Researcher: A tryptophan on a helix of the target, a THUMP domain-containing protein, sits amid the site covered by our 66-residue, three-helix minibinder.

The target sequence is: MILIRNFNLLVSTSIYNERNASAELWFTLLMCGDAYPIILNTQYPGLINVLTNLNAKNVISQIKTILEENPRFYNFILKILPIDYTCETDTKIISSVIQQHYQEFINDGDSFKITLKRRQNENIERNNFIEIVSKHIENNVNLENPDKVIRIEVLGNICGISFLNKDEIITKKN

The starting binder is: MDLLEAFKKGKKLSEKEFKKVLKKRLKDERKRLSDEDNSESIIEIIEFVEENYESLYSLFVKVMKQ

How do they meet?

Modeller: Every structure and outcome here is computed by predicting and comparing interfaces, and none is measured. Binder helix 1 lies against target F27, L30 and M31, and helix 2 against target W26 and Y36. Helix 3 runs from the target's I39 strand, across A23 and W26, to its F73 loop.

Researcher: Do the helix 3 mutations S41→T, I45→W and F60→Y tend to improve or spoil binding?

Modeller: They tend to spoil predicted binding badly. Originally, binder S41 hydrogen-bonds to the target's I39 backbone, I45 fits against target S22, W26 and I39, and F60 meets target F27. The variant cannot be placed reliably. Tryptophan may be too bulky at 45, but the three effects are inseparable.

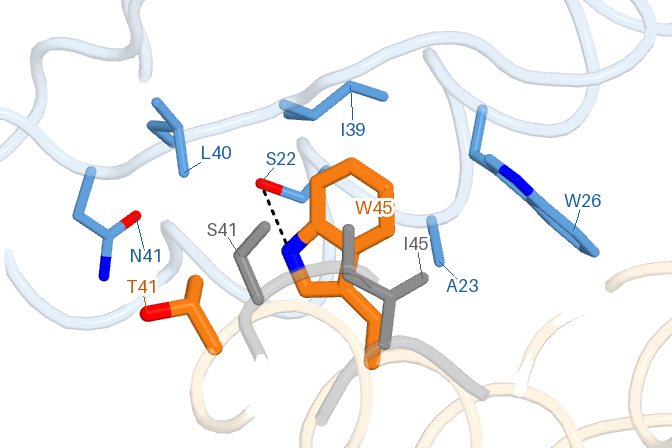
I45→W and S41→T near target S22, W26 and I39, with old side chains gray, new ones orange and target residues blue. In every panel, a dashed line is a polar contact in that particular model; the description keeps to bonds found in a majority of the models.

Researcher: Gain, loss or no change from F7→R in helix 1, K62→L in helix 3 and Q66→E at the tail?

Modeller: A large predicted loss, with no dependable binding arrangement. Binder F7 normally covers target F27, L30 and M31, a greasy patch that probably resists arginine's charge. Binder K62's hydrogen bonds to the target loop are also at stake, and E66 might repel target E69.

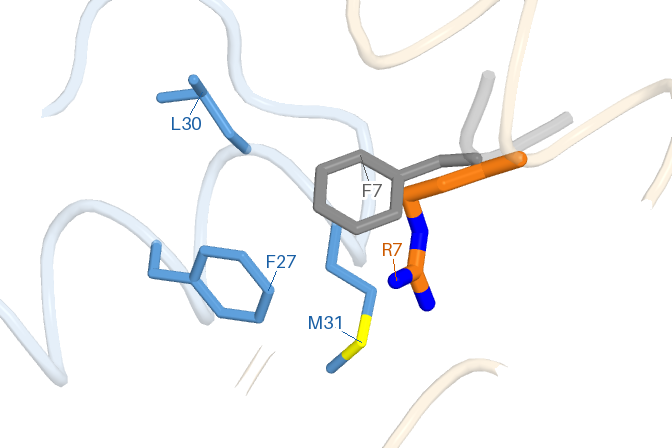
F7→R, laid onto the earlier design's pose, beside target F27, L30 and M31.

Researcher: What's the likely effect of L56→F and V63→A in helix 3?

Modeller: Likely a gain in predicted binding, and both enter the baseline. Binder F56 keeps target A23 and F27 but leaves W26, while A63 keeps target M31 and leaves F73. The new ring may fit well between a small alanine and an aromatic neighbour, though either mutation could be responsible.

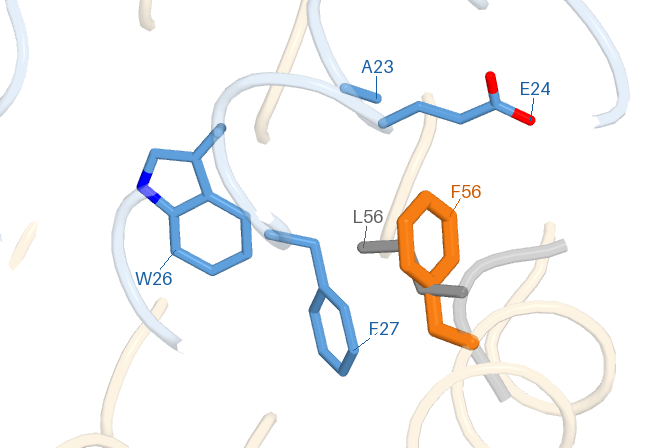
L56→F among target A23, E24, W26 and F27.

Researcher: Would L4→I in helix 1 and K62→P make it bind any differently from that baseline?

Modeller: Yes, more weakly, by prediction. Binder I4 retains target L30 and A35 but loses G33. P62 gives up target F73 and a backbone hydrogen bond to N70, which it now only grazes. Proline may also distort the end of helix 3.

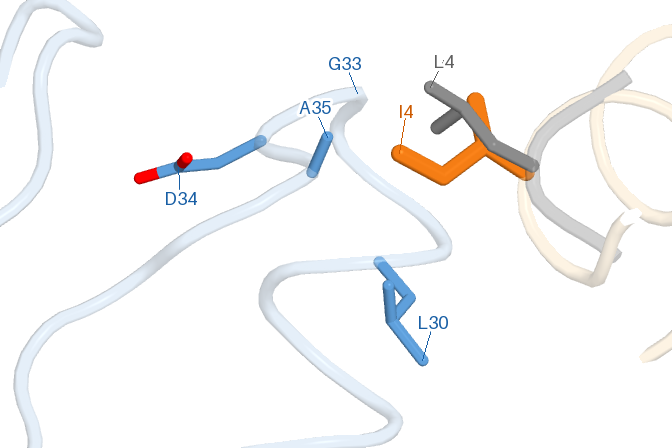
L4→I beside target L30, G33 and A35.

Researcher: If we introduce L4→F, with R25→D and R32→D in helix 2, should we expect improvement?

Modeller: No, expect a steep decline. Binder R25 lies along target W26 and L30 and hydrogen-bonds to the A35 backbone; the short aspartate does none of this. F4 moves off target L30 and A35 toward C32. D32 gains a hydrogen bond to target Y36, apparently too little compensation.

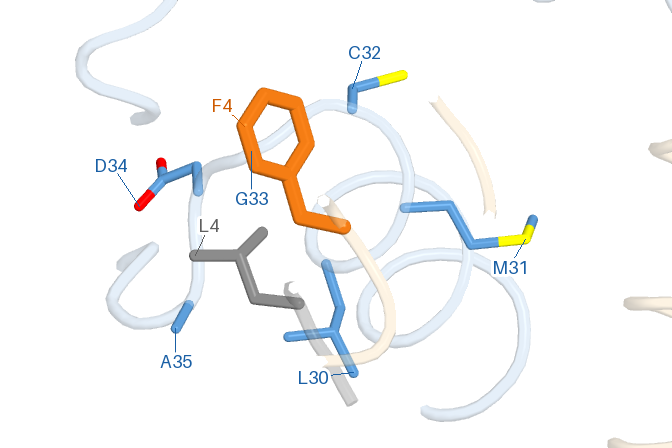
L4→F near target L30, C32, G33 and A35.

Researcher: What would you expect from L3→Y in helix 1, with F18→W and L26→F in helix 2?

Modeller: Expect much weaker binding. The original residues touch target L30, F27 and W26 respectively, and the variant has no trustworthy placement. All three side chains grow, so crowding against the target helix is plausible.

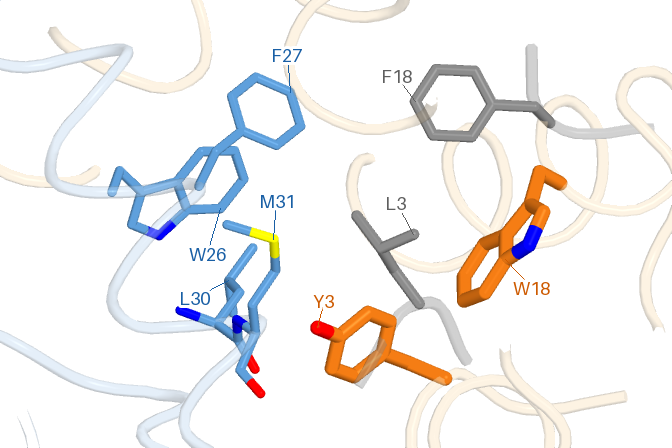
L3→Y and F18→W near target W26, F27, L30 and M31.

Researcher: Do V49→L and F56→W in helix 3 tend to help or harm?

Modeller: They tend to harm modelled binding severely. Binder L49 adds target F27 to its W26 contact, and W56 spreads onto target N20, E24 and F76. Yet binder L26 loses target W26, and binder F60 loses target F27. The larger residues may displace their neighbours, so touching more need not mean fitting better.

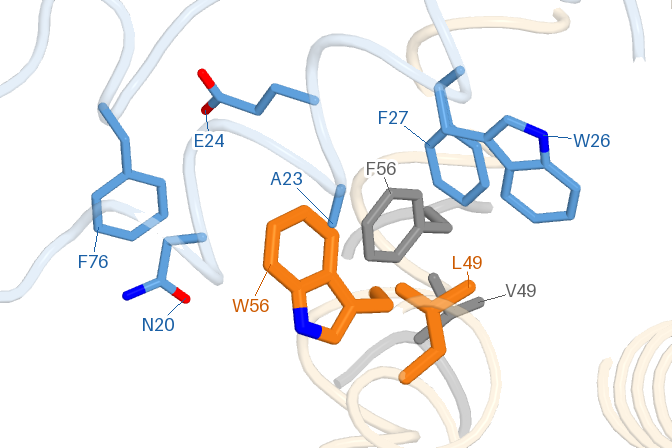
F56→W and V49→L among target N20, A23, E24, W26, F27 and F76.

Researcher: Gain, loss or no change from E29→M in helix 2, N38→E in the following loop and F48→W in helix 3?

Modeller: A predicted loss. Binder M29 adds target W26, position 38 stays peripheral, and W48 keeps its packing while hydrogen-bonding to target N20. However, target R19 loses its contact with binder E44 and its salt bridge with binder E51, which may outweigh those additions.

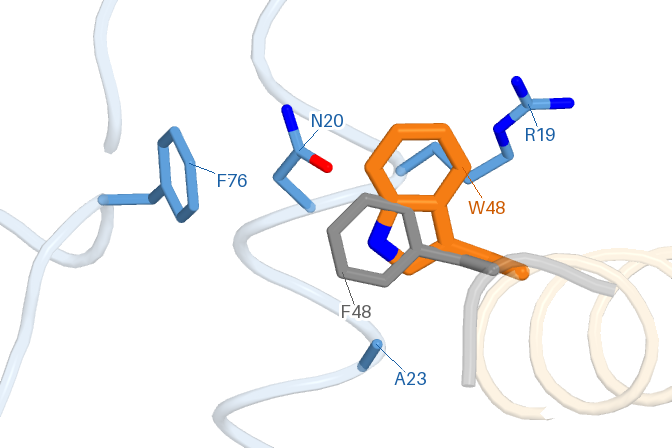
F48→W beside target R19, N20, A23 and F76.

Researcher: What's the likely effect of E36→K in that loop, with I45→M and L59→M in helix 3?

Modeller: Likely a gain in computed binding, so all three join the baseline. Binder M45 keeps target S22, A23 and W26 while releasing I39. M59 adds target E24 to F27 and F73. Position 36 has no stable contact either way. Flexible methionines may follow this surface better than branched residues, although this round isolates neither.

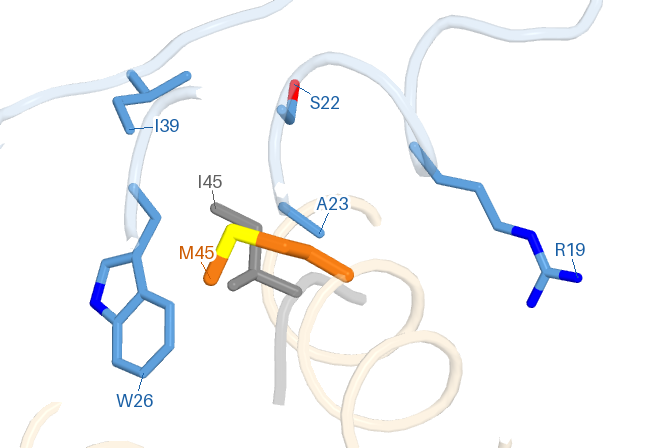
I45→M near target S22, A23, W26 and I39.

Researcher: Would R25→D and R32→N, with I42→Y in helix 3, change the binding?

Modeller: Yes, it is predicted to weaken. Binder D25 again loses arginine's packing and hydrogen bond, and N32 lets go of target Y36. Y42, replacing a residue with no stable contact, merely brushes target W26 and A35.

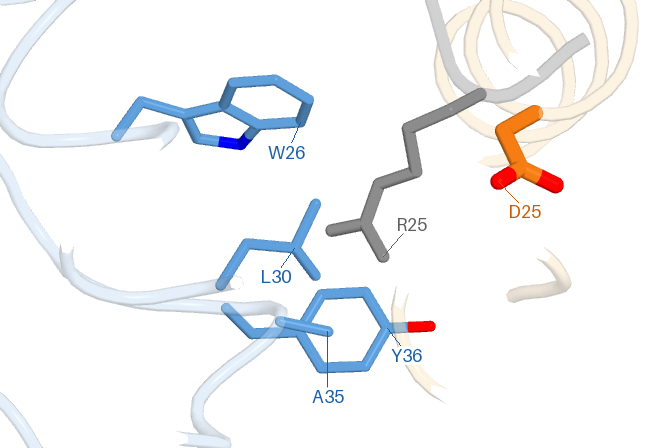
R25→D beside target W26, L30, A35 and Y36.

Researcher: Should we expect improvement from F7→L, N38→D and V49→A?

Modeller: No, expect a large decline. Binder L7 no longer reaches target F27, and D38 loses target L40. Where V49 rests on target A23 and W26, alanine only skims W26. Shrinking two hydrophobic side chains may leave the interface loosely filled.

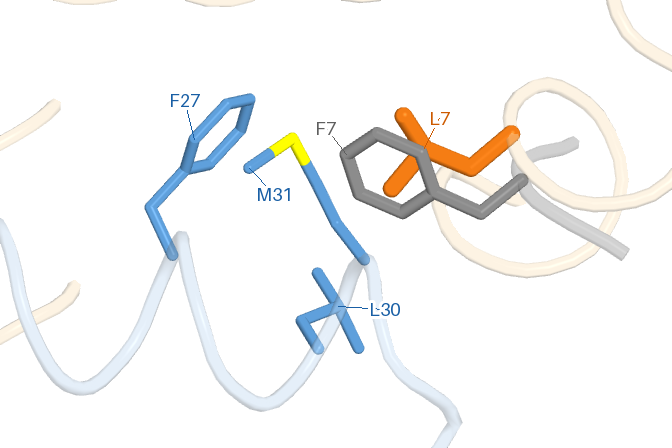
F7→L beside target F27, L30 and M31.

Researcher: What would you expect from R25→D, V49→I and the loop mutation D37→G?

Modeller: Expect far weaker binding. Binder I49 retains target A23 and W26, and position 37 stays off the interface. D25 disengages, and binder F7 loses target F27 and L30. The missing arginine is a suspect, but added bulk at 49 or a looser loop could contribute.

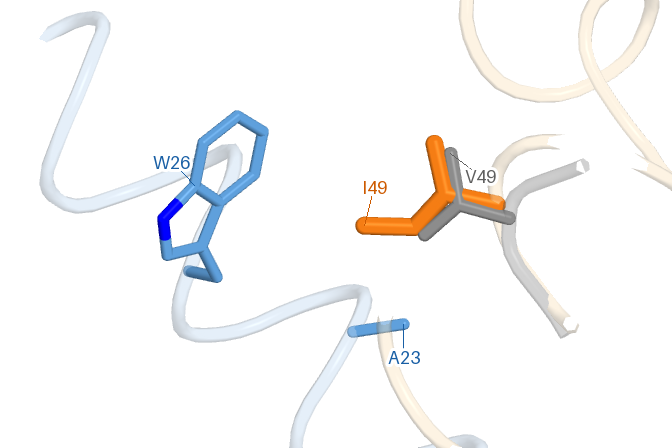
V49→I against target A23 and W26.

Researcher: Does R32→N, with I46→L in helix 3, tend to improve or spoil things?

Modeller: It seems to do neither in the predictions, so the baseline stands. Binder N32 retains only a faint touch on target Y36, and neither residue at 46 engages the target steadily. R32's packing therefore looks dispensable.

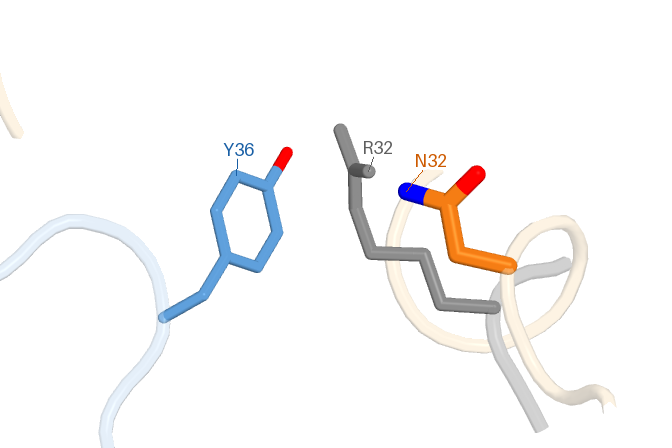
R32→N beside target Y36.

Researcher: Gain, loss or no change from L4→E, F7→L and Q66→L?

Modeller: A computed loss. Binder E4 gives up target G33 and A35, leaving a charged side chain against hydrophobic L30, probably a poor match. L7 again misses target F27, and L66 trades target T65 and I66 for a glancing contact with E69.

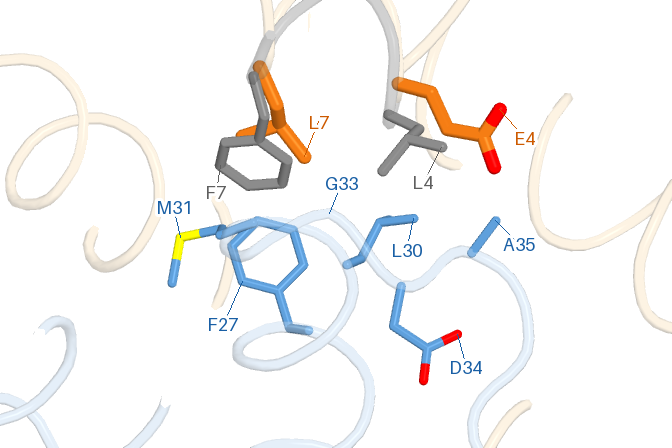
F7→L and L4→E near target F27, L30, M31, G33 and A35.

Researcher: What's the likely effect of L4→H, F7→Y and K62→M?

Modeller: Likely a gain in predicted binding, and the baseline takes all three. Binder H4 leaves target L30 and A35, rests on C32 and G33, and hydrogen-bonds to the M31 and G33 backbone. M62 keeps target N70 and F73 and restores a backbone hydrogen bond to N70. These bonds may explain the gain. Y7 retains only target M31, so losing F27 need not be what hurts the leucine variants.

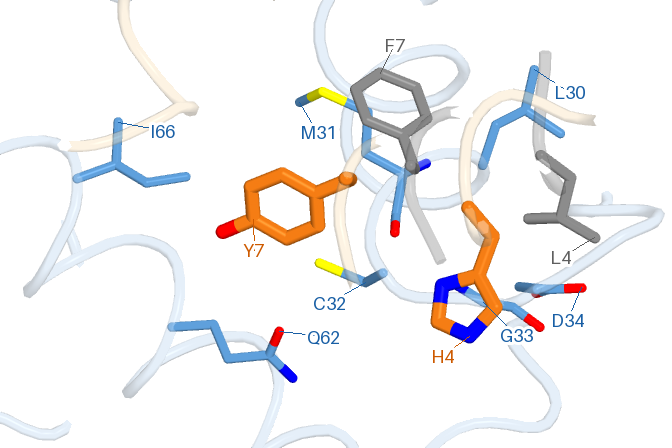
L4→H and F7→Y near target L30, M31, C32 and G33.

Researcher: Would R25→D, with S39→P at the start of helix 3, make it bind any differently?

Modeller: Yes, more weakly, as modelled. Binder D25 keeps target L30 but loses W26, Y36 and the A35 hydrogen bond. P39 gains target L40, while binder S41 loses its hydrogen bond to target N41. Every round containing R25→D declines, which implicates it without isolating it.

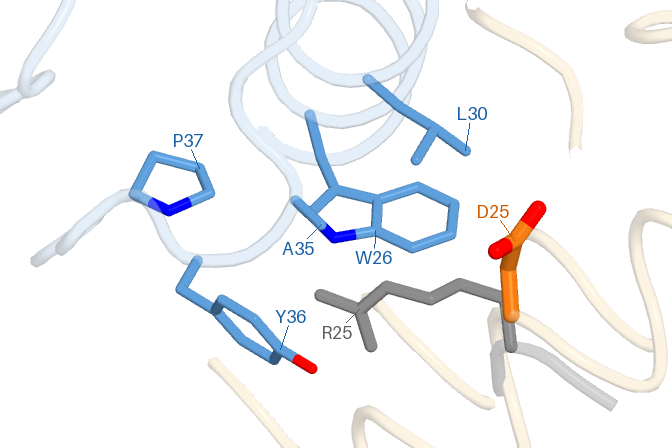
R25→D among target W26, L30, A35 and Y36.

Researcher: If we introduce L3→F, L26→K and F60→R, should we expect improvement?

Modeller: No, expect a decline. Binder F3 adds target L30 to F27, but K26 loses target W26, R60 loses target F27, and the binder shifts position. Charged side chains probably make poor replacements for hydrophobic cover on those rings.

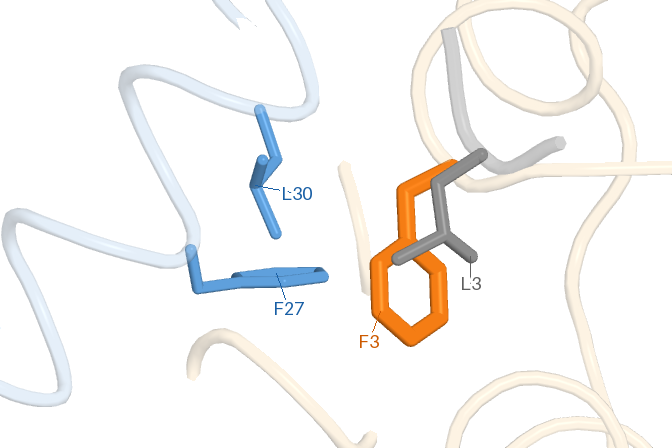
L3→F beside target F27 and L30.

Researcher: Which design comes out best overall?

Modeller: The one carrying L4→H, F7→Y, E36→K, I45→M, L56→F, L59→M, K62→M and V63→A. Its interface is confidently modelled, and its predicted binding is far better than the starting design's.

Its sequence is: MDLHEAYKKGKKLSEKEFKKVLKKRLKDERKRLSDKDNSESIIEMIEFVEENYESFYSMFVMAMKQ

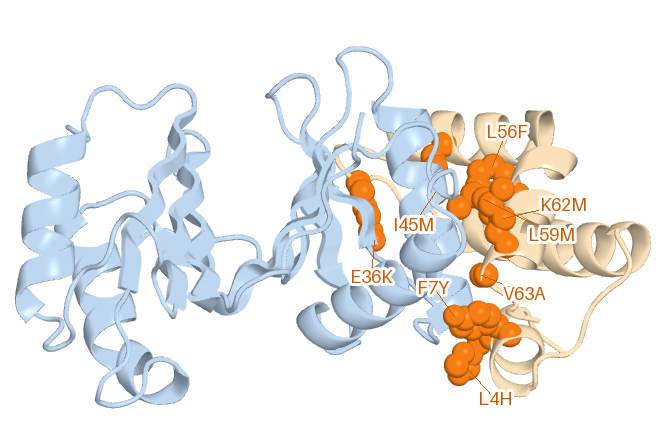
The whole final complex, with the target pale blue, the binder pale orange and side chains that differ from the start as orange spheres.

Researcher: What does this target want from a binder?

Modeller: The predictions favor closely fitted hydrophobic cover over target A23, W26 and F27. Binder L22, L26, M45 and V49 surround the tryptophan, while L3, F18, F56, M59 and F60 meet the phenylalanine. Binder F48 covers target R19, N20 and A23.

Around that core, they favor hydrogen bonds to the target's backbone, from arginine at binder position 25 and histidine at 4. They also favor an aromatic residue at 7 and a small one at 63 beside target M31, with methionine at 62 against the target's F73 loop.

Because the mutations come in groups, each preference is an inference. On that footing, avoid aspartate at 25, proline at 62, positive charge at 7, 26 or 60, resizing V49, and tryptophan at 18, 45, 48 or 56.